# Swapping residues in a minibinder against acyl-CoA thioesterase

The target is a bacterial acyl-CoA thioesterase.

Target sequence: MNNTSHLVKNEDLNHHGTLYAGRMADWFIEACFIEANLHFSNPENIVCLKIHGLKFSAPAKKGNIVHIRTMFAYTGKTSIMIYGKAFKGSNPCNVMVDGFVTFVSVDKKGNKMPHNIVFTPKSDEENIIHKKAIRLRKSELKLKQML

Starting binder sequence: DYDYDSYAVVFEVDGKIPEVDLGKMNKLTEKELKKIREILGMSEEEIKELKSLAKKKKNYLKAMKLLLVAFLKKVQN

Backbone model:
């Protein structure tokens, strides 16, 4: 579990005085990549596969401090799913955006390859997020079958 | 056992959960592309850029960022 923090400055704002979407996207994706990559011996061995299960709850404004908490949510044979939550100030209930990012382990040619990382949820929070990840994957499989 | 076979971005917008499959992006019909544009609030130029990026897997992260930006703009109004 890792936490990254950013001060929202004038240069980070759109015309409406809220955090620019491109800045938020960069911060969120980078935080998730850092979480997944800290558990590999070679950071070039993962690529972003999927960004999914996103929920937007609130914008950020000038002077807000944006914290991005990340944790492992699920591991498959070749995949690693990270849960990210961006929130404002000292209260983690002030959620801005949260969701899941799936990375895949790859060889030098870019082909998927098994990793040896095993995630086992231990805390109540980890178990809740892990169950959400499983439900999300089942929901996305059902949607794909309907198409 | 739940490994994905495609590179995609999936989000819920207005109670809908569209999946944008980058591997199939250049095979979509105009009707399908119009639906993606309407759900995500993307311009024709943004879709053109997305299709160009989707031609090579090395550009997929940039394509996924473009989709995430569109999502964030849509939901923030």
């Amino acid at each position: 579990m890792n936490n990254t923090s950013h001060l929202v400055k004038n240069e980070d704002l759109n015309h409406h005085g809220t955090l620019y979407a491109g800045r938020m996207a960069d911060w969120f994706i980078e935080a998730c990549f850092i979480e997944a990559n800290l558990h590999f011996s070679n950071p070039e061995n993962i690529v972003c596969l999927k960004i999914h299960g996103l929920k937007f709850s609130a914008p950020a404004k000038k002077g807000n401090i944006v914290h991005i908490r990340t944790m492992f949510a699920y591991t498959g044979k070749t995949s690693i799913m990270i849960y990210g939550k961006a929130f404002k100030g000292s209260n983690p209930c002030n959620v801005m955006v949260d969701g899941f990012v799936t990375f895949v382990s790859v060889d030098k040619k870019g082909n998927k390859m098994p990793h040896n990382i095993v995630f086992t949820p231990k805390s109540d929070e980890e178990n809740i997020i892990h169950k959400k990840a499983i439900r999300l994957r089942k929901s996305e499989l059902k949607l794909k079958q309907m198409l | 056992d739940y490994d994905y076979d495609s590179y995609a971005v999936v989000f819920e917008v207005d109670g809908k959960i569209p999946e944008v499959d980058l591997g199939k992006m250049n095979k979509l019909t105009e009707k399908e592309l119009k639906k993606i544009r309407e759900i995500l609030g993307m311009s024709e130029e943004e879709i053109k850029e997305l299709k160009s990026l989707a031609k090579k897997k090395k550009n997929y992260l940039k394509a996924m960022k473009l989709l995430l930006v569109a999502f964030l703009k849509k939901v923030q109004n």

All structures and outcomes here are computed predictions, not measurements.

## 1. Lys73 to Glu

How does swapping the binder's Lys73 to Glu affect binding? The variant is predicted to bind more tightly than the start and becomes the working design. In helix 4, Lys73 only grazes the target's Ala21, whereas Glu73 packs against it. No salt bridge appears, so a better local fit may be the reason.

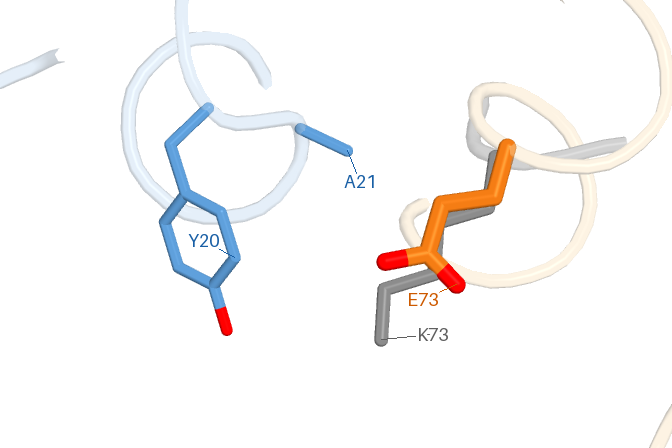
Lys73 to Glu, with the old side chain gray, the new one orange, and target residues Tyr20 and Ala21 blue. Here and below, any dashes link polar atoms that lie close in one sampled model; the discussion ignores those that don't recur across predictions.

## 2. Phe71 to Tyr

How does Phe71 to Tyr compare with the working design in affinity? It is predicted to fall far short. Phe71, in helix 4, rests on the target's Leu54, while the variant cannot be placed reliably. The added hydroxyl may be hard to accommodate in these surroundings.

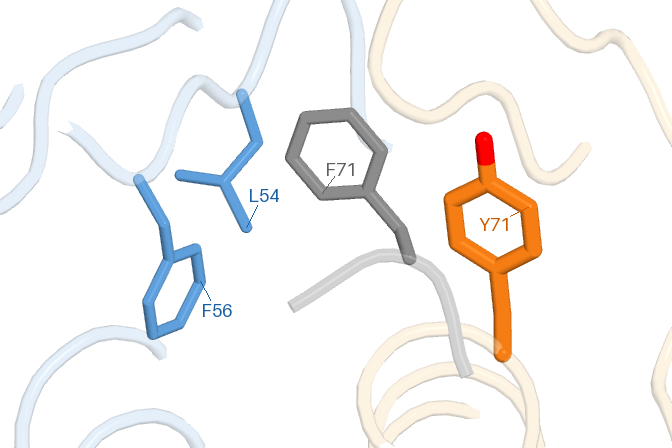
Phe71 to Tyr beside target residues Leu54 and Phe56.

## 3. Met64 to Phe

Would the Met64 to Phe variant outcompete the working design? No, it is expected to lose heavily. Met64, in helix 4, nestles against the target's Cys48, Leu49 and Ile51, and the swap leaves no convincing binding arrangement. A flexible side chain probably fits where a rigid ring cannot.

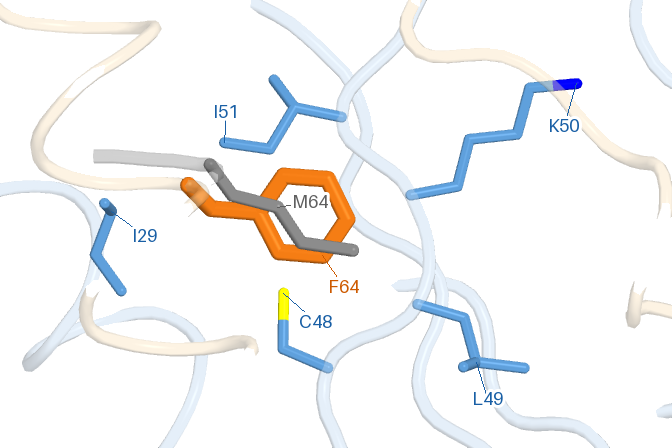
Met64 to Phe near target residues Cys48, Leu49 and Ile51.

## 4. Val69 to Thr

How does the Val69 to Thr variant bind? In the model, much more weakly than the working design. This helix 4 position shifts its contact from the target's Ala21 to Gly22, and the binder's Tyr2 and Asp3 lose hydrogen bonds. Threonine is about valine's size, so its polarity or weaker packing may be responsible.

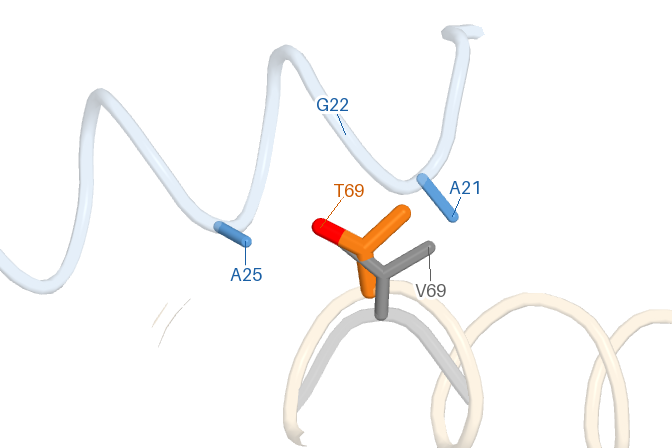
Val69 to Thr with target residues Ala21, Gly22 and Ala25.

## 5. Asp5 to Trp

Where does Asp5 to Trp stand in affinity? Its predicted affinity is far below the working design's. Asp5, in the binder's opening loop, forms a salt bridge with the target's Lys144; tryptophan merely brushes Leu49 and Lys112. The binder's Tyr2 and Asp3 also lose hydrogen bonds, suggesting that trading charge for bulk unsettles the loop.

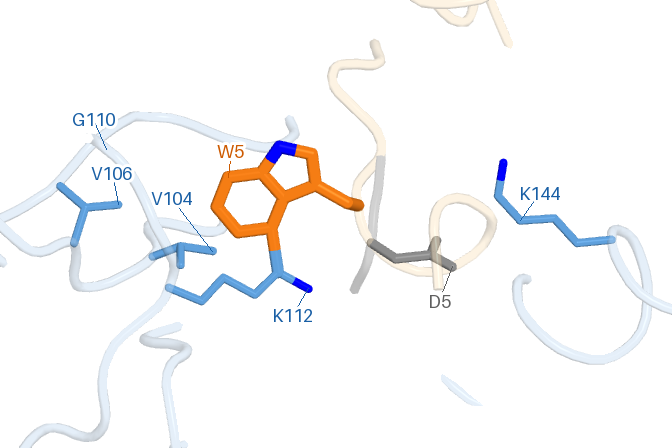
Asp5 to Trp near target residues Lys112 and Lys144.

## 6. Val10 to Leu

Would Val10 to Leu beat the working design to the target? No, it is predicted to lose. Val10, in strand 1, touches the target's Lys50 and His52 and pairs backbone to backbone with Ile51. Leucine keeps only the Lys50 contact. Valine's beta-branched shape favors strands, which may help hold that pairing.

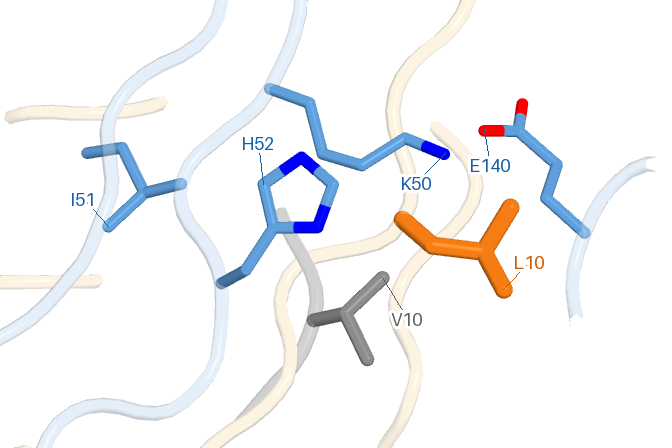
Val10 to Leu alongside target residues Lys50, Ile51 and His52.

## 7. Tyr2 to Ala and Ser6 to Val

How does binding respond to Tyr2 to Ala plus Ser6 to Val? It is computed to weaken greatly. In the opening loop, Tyr2 touches the target's Leu141 and makes a backbone hydrogen bond to Arg137; alanine has no lasting contact. The binder's Ser6 hydrogen-bonds to the target's Lys144, while valine just skims Leu49. The binder's Asp3 loses hydrogen bonds too. The loop seems to loosen, but neither swap can be blamed alone.

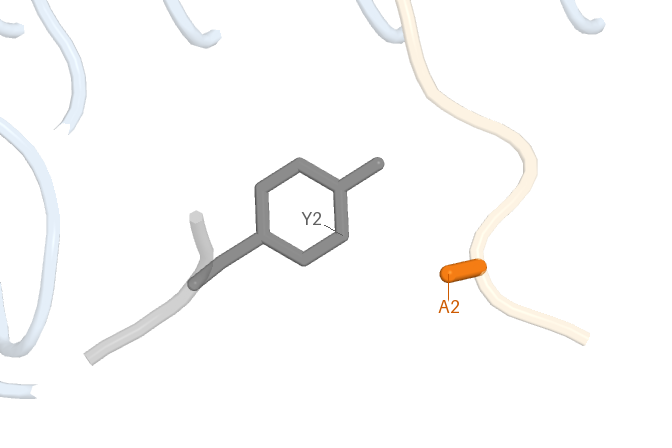
Tyr2 to Ala, with the old binder laid onto the new pose and no target residue close enough to draw.

## 8. Ala8 to Gly and Phe71 to Tyr

How does Ala8 to Gly with Phe71 to Tyr compare in affinity? The pair is predicted to outperform the working design, and both swaps carry forward. In strand 1, Gly8 keeps the backbone hydrogen bonds to the target's Leu49 and Ile51 but gives up packing on Lys50, which now hydrogen-bonds to the binder's Ser6. Tyr71 has less contact with the target's Leu54 than Phe71 does.

Only Gly8 separates this variant from step 2, so removing a methyl group may let the binder adjust to the tyrosine. Whether glycine helps alone is untested.

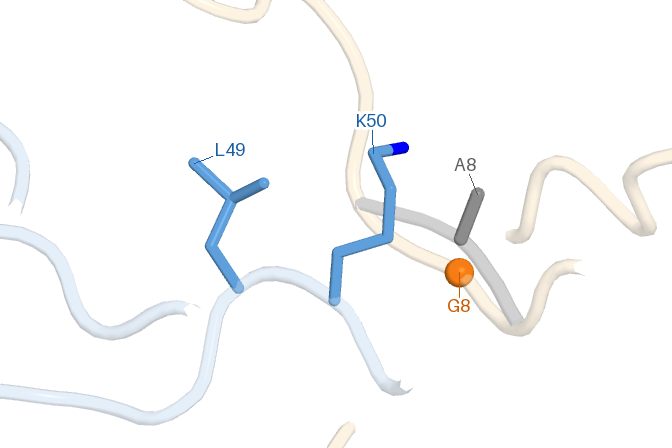
Ala8 to Gly beside target residues Leu49 and Lys50.

## 9. Ile17 to Lys

Would Ile17 to Lys outcompete the working design? Yes, the prediction suggests so, and the swap is kept. In this loop, isoleucine grazes the target's Ser139 and Leu143, and lysine grazes Leu136 and Ser139, which explains little. The benefit may be indirect: the binder's Asp3 gains a hydrogen bond to the target's Ser79 and a salt bridge with Arg137.

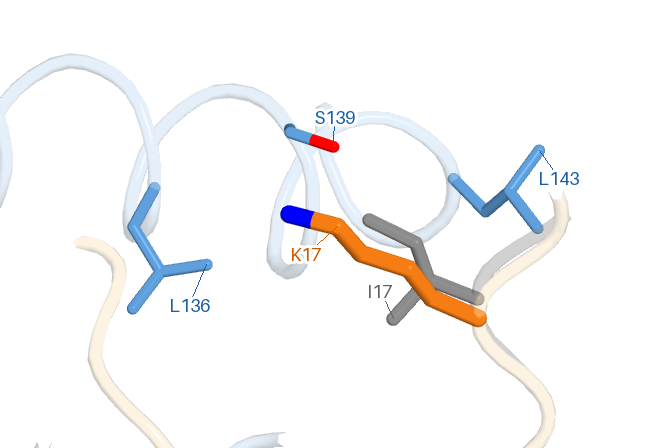
Ile17 to Lys near target residues Leu136, Ser139 and Leu143.

## 10. Pro18 to Tyr

How tightly does the Pro18 to Tyr variant bind? It is modelled to bind about as the working design does, and is not kept. The loop proline makes no steady contact, and tyrosine hardly reaches the target's Leu143, so the ring apparently finds little to grip.

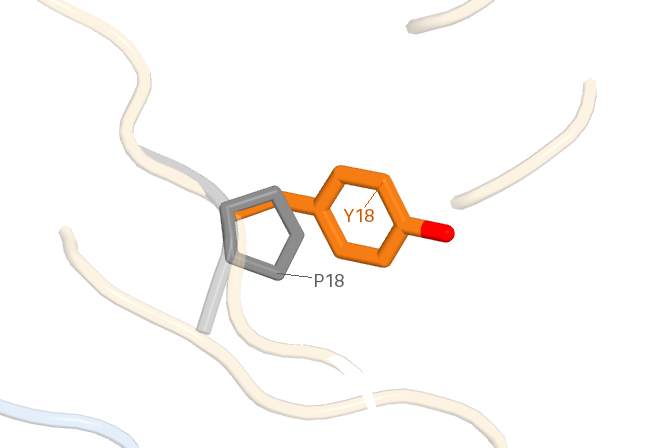
Pro18 to Tyr, with no target residue near enough to draw.

## 11. Lys65 to Gln

What does Lys65 to Gln do to affinity? The variant is predicted to trail the working design by a wide margin. Lys65, in helix 4, forms a salt bridge with the target's Asp26 and leans on Ile29. With neutral glutamine no dependable pose emerges, suggesting that the charge pair matters.

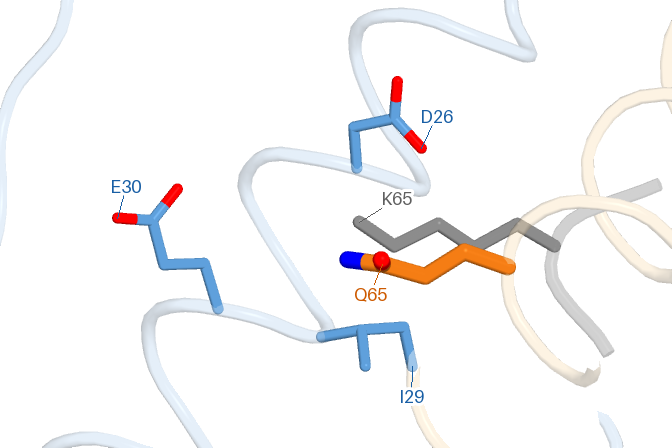
Lys65 to Gln with target residues Asp26, Ile29 and Glu30.

## 12. Val9 to Met and Val75 to Met

Would Val9 to Met with Val75 to Met outcompete the working design? Plausibly not; they look evenly matched in the prediction, and both valines stay. Position 9 in strand 1 still meets the target's Ile51, and position 75 in helix 4 still meets its Phe56. Longer nonpolar side chains seem tolerated, at least together.

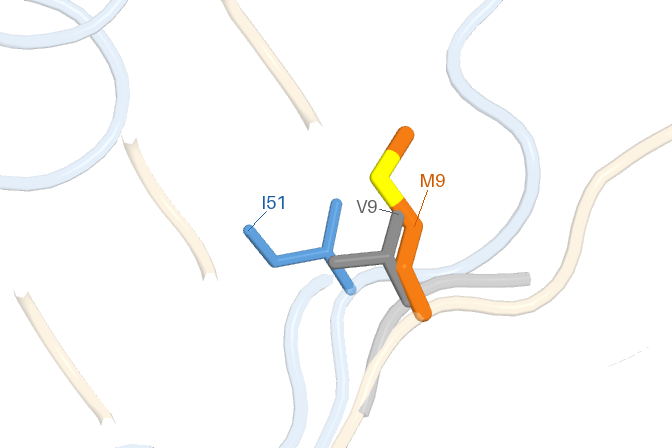
Val9 to Met beside target residue Ile51.

## 13. Glu73 to Val

How does the Glu73 to Val variant bind relative to the working design? It is predicted to bind far more weakly. Glu73 lies against the target's Ala21, while the variant's placement is uncertain. Valine suits helices less well than either glutamate or lysine, which may contribute.

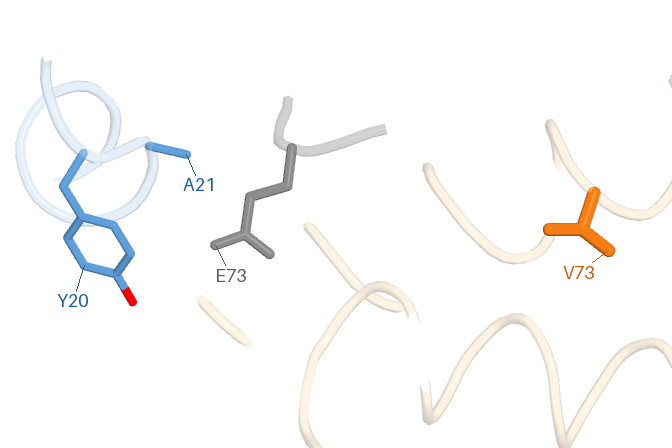
Glu73 to Val, with the variant laid onto the earlier design's pose near target residues Tyr20 and Ala21.

## 14. Met64 to Phe

How does Met64 to Phe fare in the current working design? As in step 3, its predicted affinity falls far short. Methionine still contacts the target's Cys48, Leu49 and Ile51, and phenylalanine again yields no trustworthy pose. The intervening swaps apparently make no room for the ring.

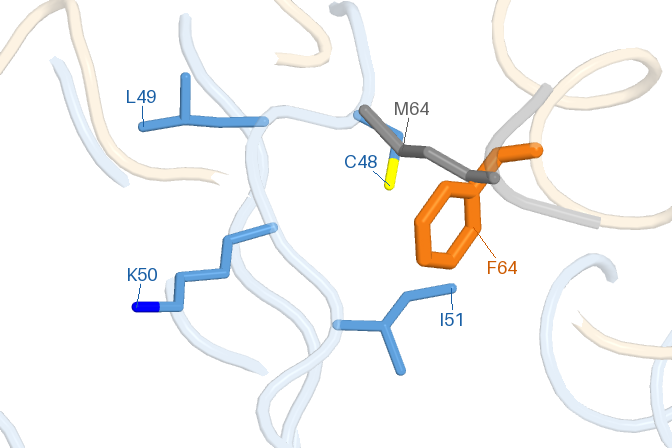
Met64 to Phe alongside target residues Cys48, Leu49, Lys50 and Ile51.

## 15. Tyr4 to Trp and Leu68 to Lys

Would Tyr4 to Trp plus Leu68 to Lys displace the working design? No, it is expected to lose badly, and it cannot be positioned with confidence. In the opening loop, Tyr4 sits among the target's Leu49, Lys50, His52, Arg137, Glu140 and Leu141, hydrogen-bonding to Glu140 and, through backbone, to Lys112. The binder's Leu68, in helix 4, covers the target's nonpolar Ala25, Ile29 and Leu54. Tryptophan may crowd the first site and lysine may bury a charge in the second, but this step cannot separate them.

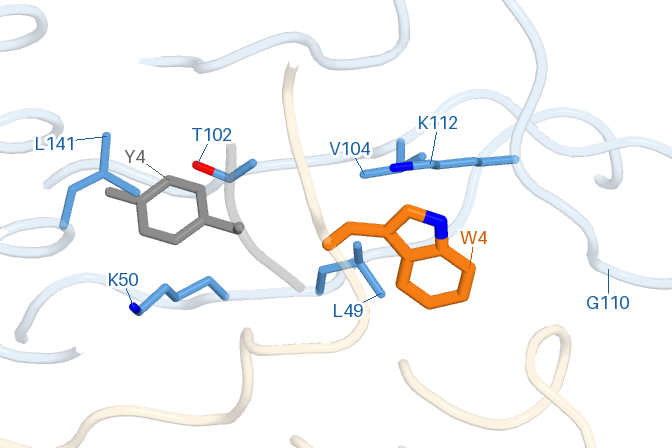
Tyr4 to Trp among target residues including Leu49, Lys50, Lys112 and Leu141.

## 16. Asp3 to Gln and Lys17 to Arg

How does binding change with Asp3 to Gln and Lys17 to Arg? It is predicted to stay about the same, and neither loop swap is kept. Gln3 loses aspartate's bonds to the target's Ser79 and Arg137 and only brushes Leu141. Arg17 replaces lysine's glancing contacts with a salt bridge to the target's Glu140. The loss and gain may cancel.

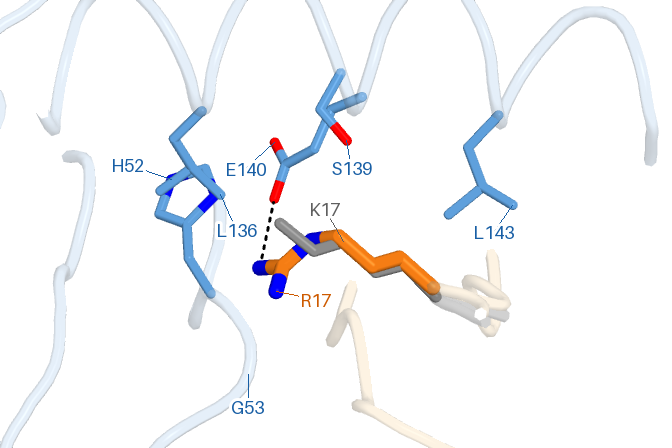
Lys17 to Arg near target residues Leu136, Ser139 and Glu140.

## What this target wants

The best design carries Ala8 to Gly, Ile17 to Lys, Phe71 to Tyr and Lys73 to Glu. It is predicted to bind far better than the start, with a confidently modelled interface.

Final binder sequence: DYDYDSYGVVFEVDGKKPEVDLGKMNKLTEKELKKIREILGMSEEEIKELKSLAKKKKNYLKAMKLLLVAYLEKVQN

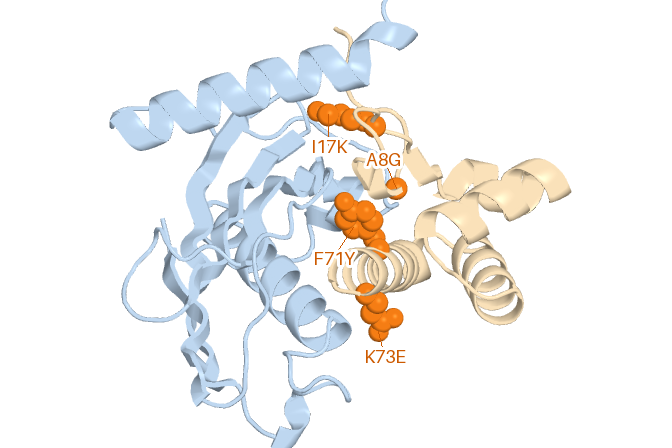
The final complex, with the target pale blue, the binder pale orange and side chains that differ from the start as orange spheres.

The predictions favor a binder strand, at positions 8 to 10, that pairs with the backbone of the target's Leu49, Ile51 and Gly53. They prefer valine to leucine at position 10, and accept Tyr71 with Gly8 but not with Ala8.

Along helix 4, they favor flexible Met64, nonpolar Val69, positive Lys65 facing the target's Asp26, and glutamate at 73. In the opening loop, they favor acidic Asp5 facing the target's Lys144, and at loop position 17, a basic residue. Aromatic Tyr2 and Tyr4, polar Ser6 and nonpolar Leu68 also look worth keeping, although that evidence comes from paired swaps.

The changes to avoid, according to the predictions, are a bulky ring at binder position 5 or 64, loss of the charge at 65, threonine at 69 and valine at 73.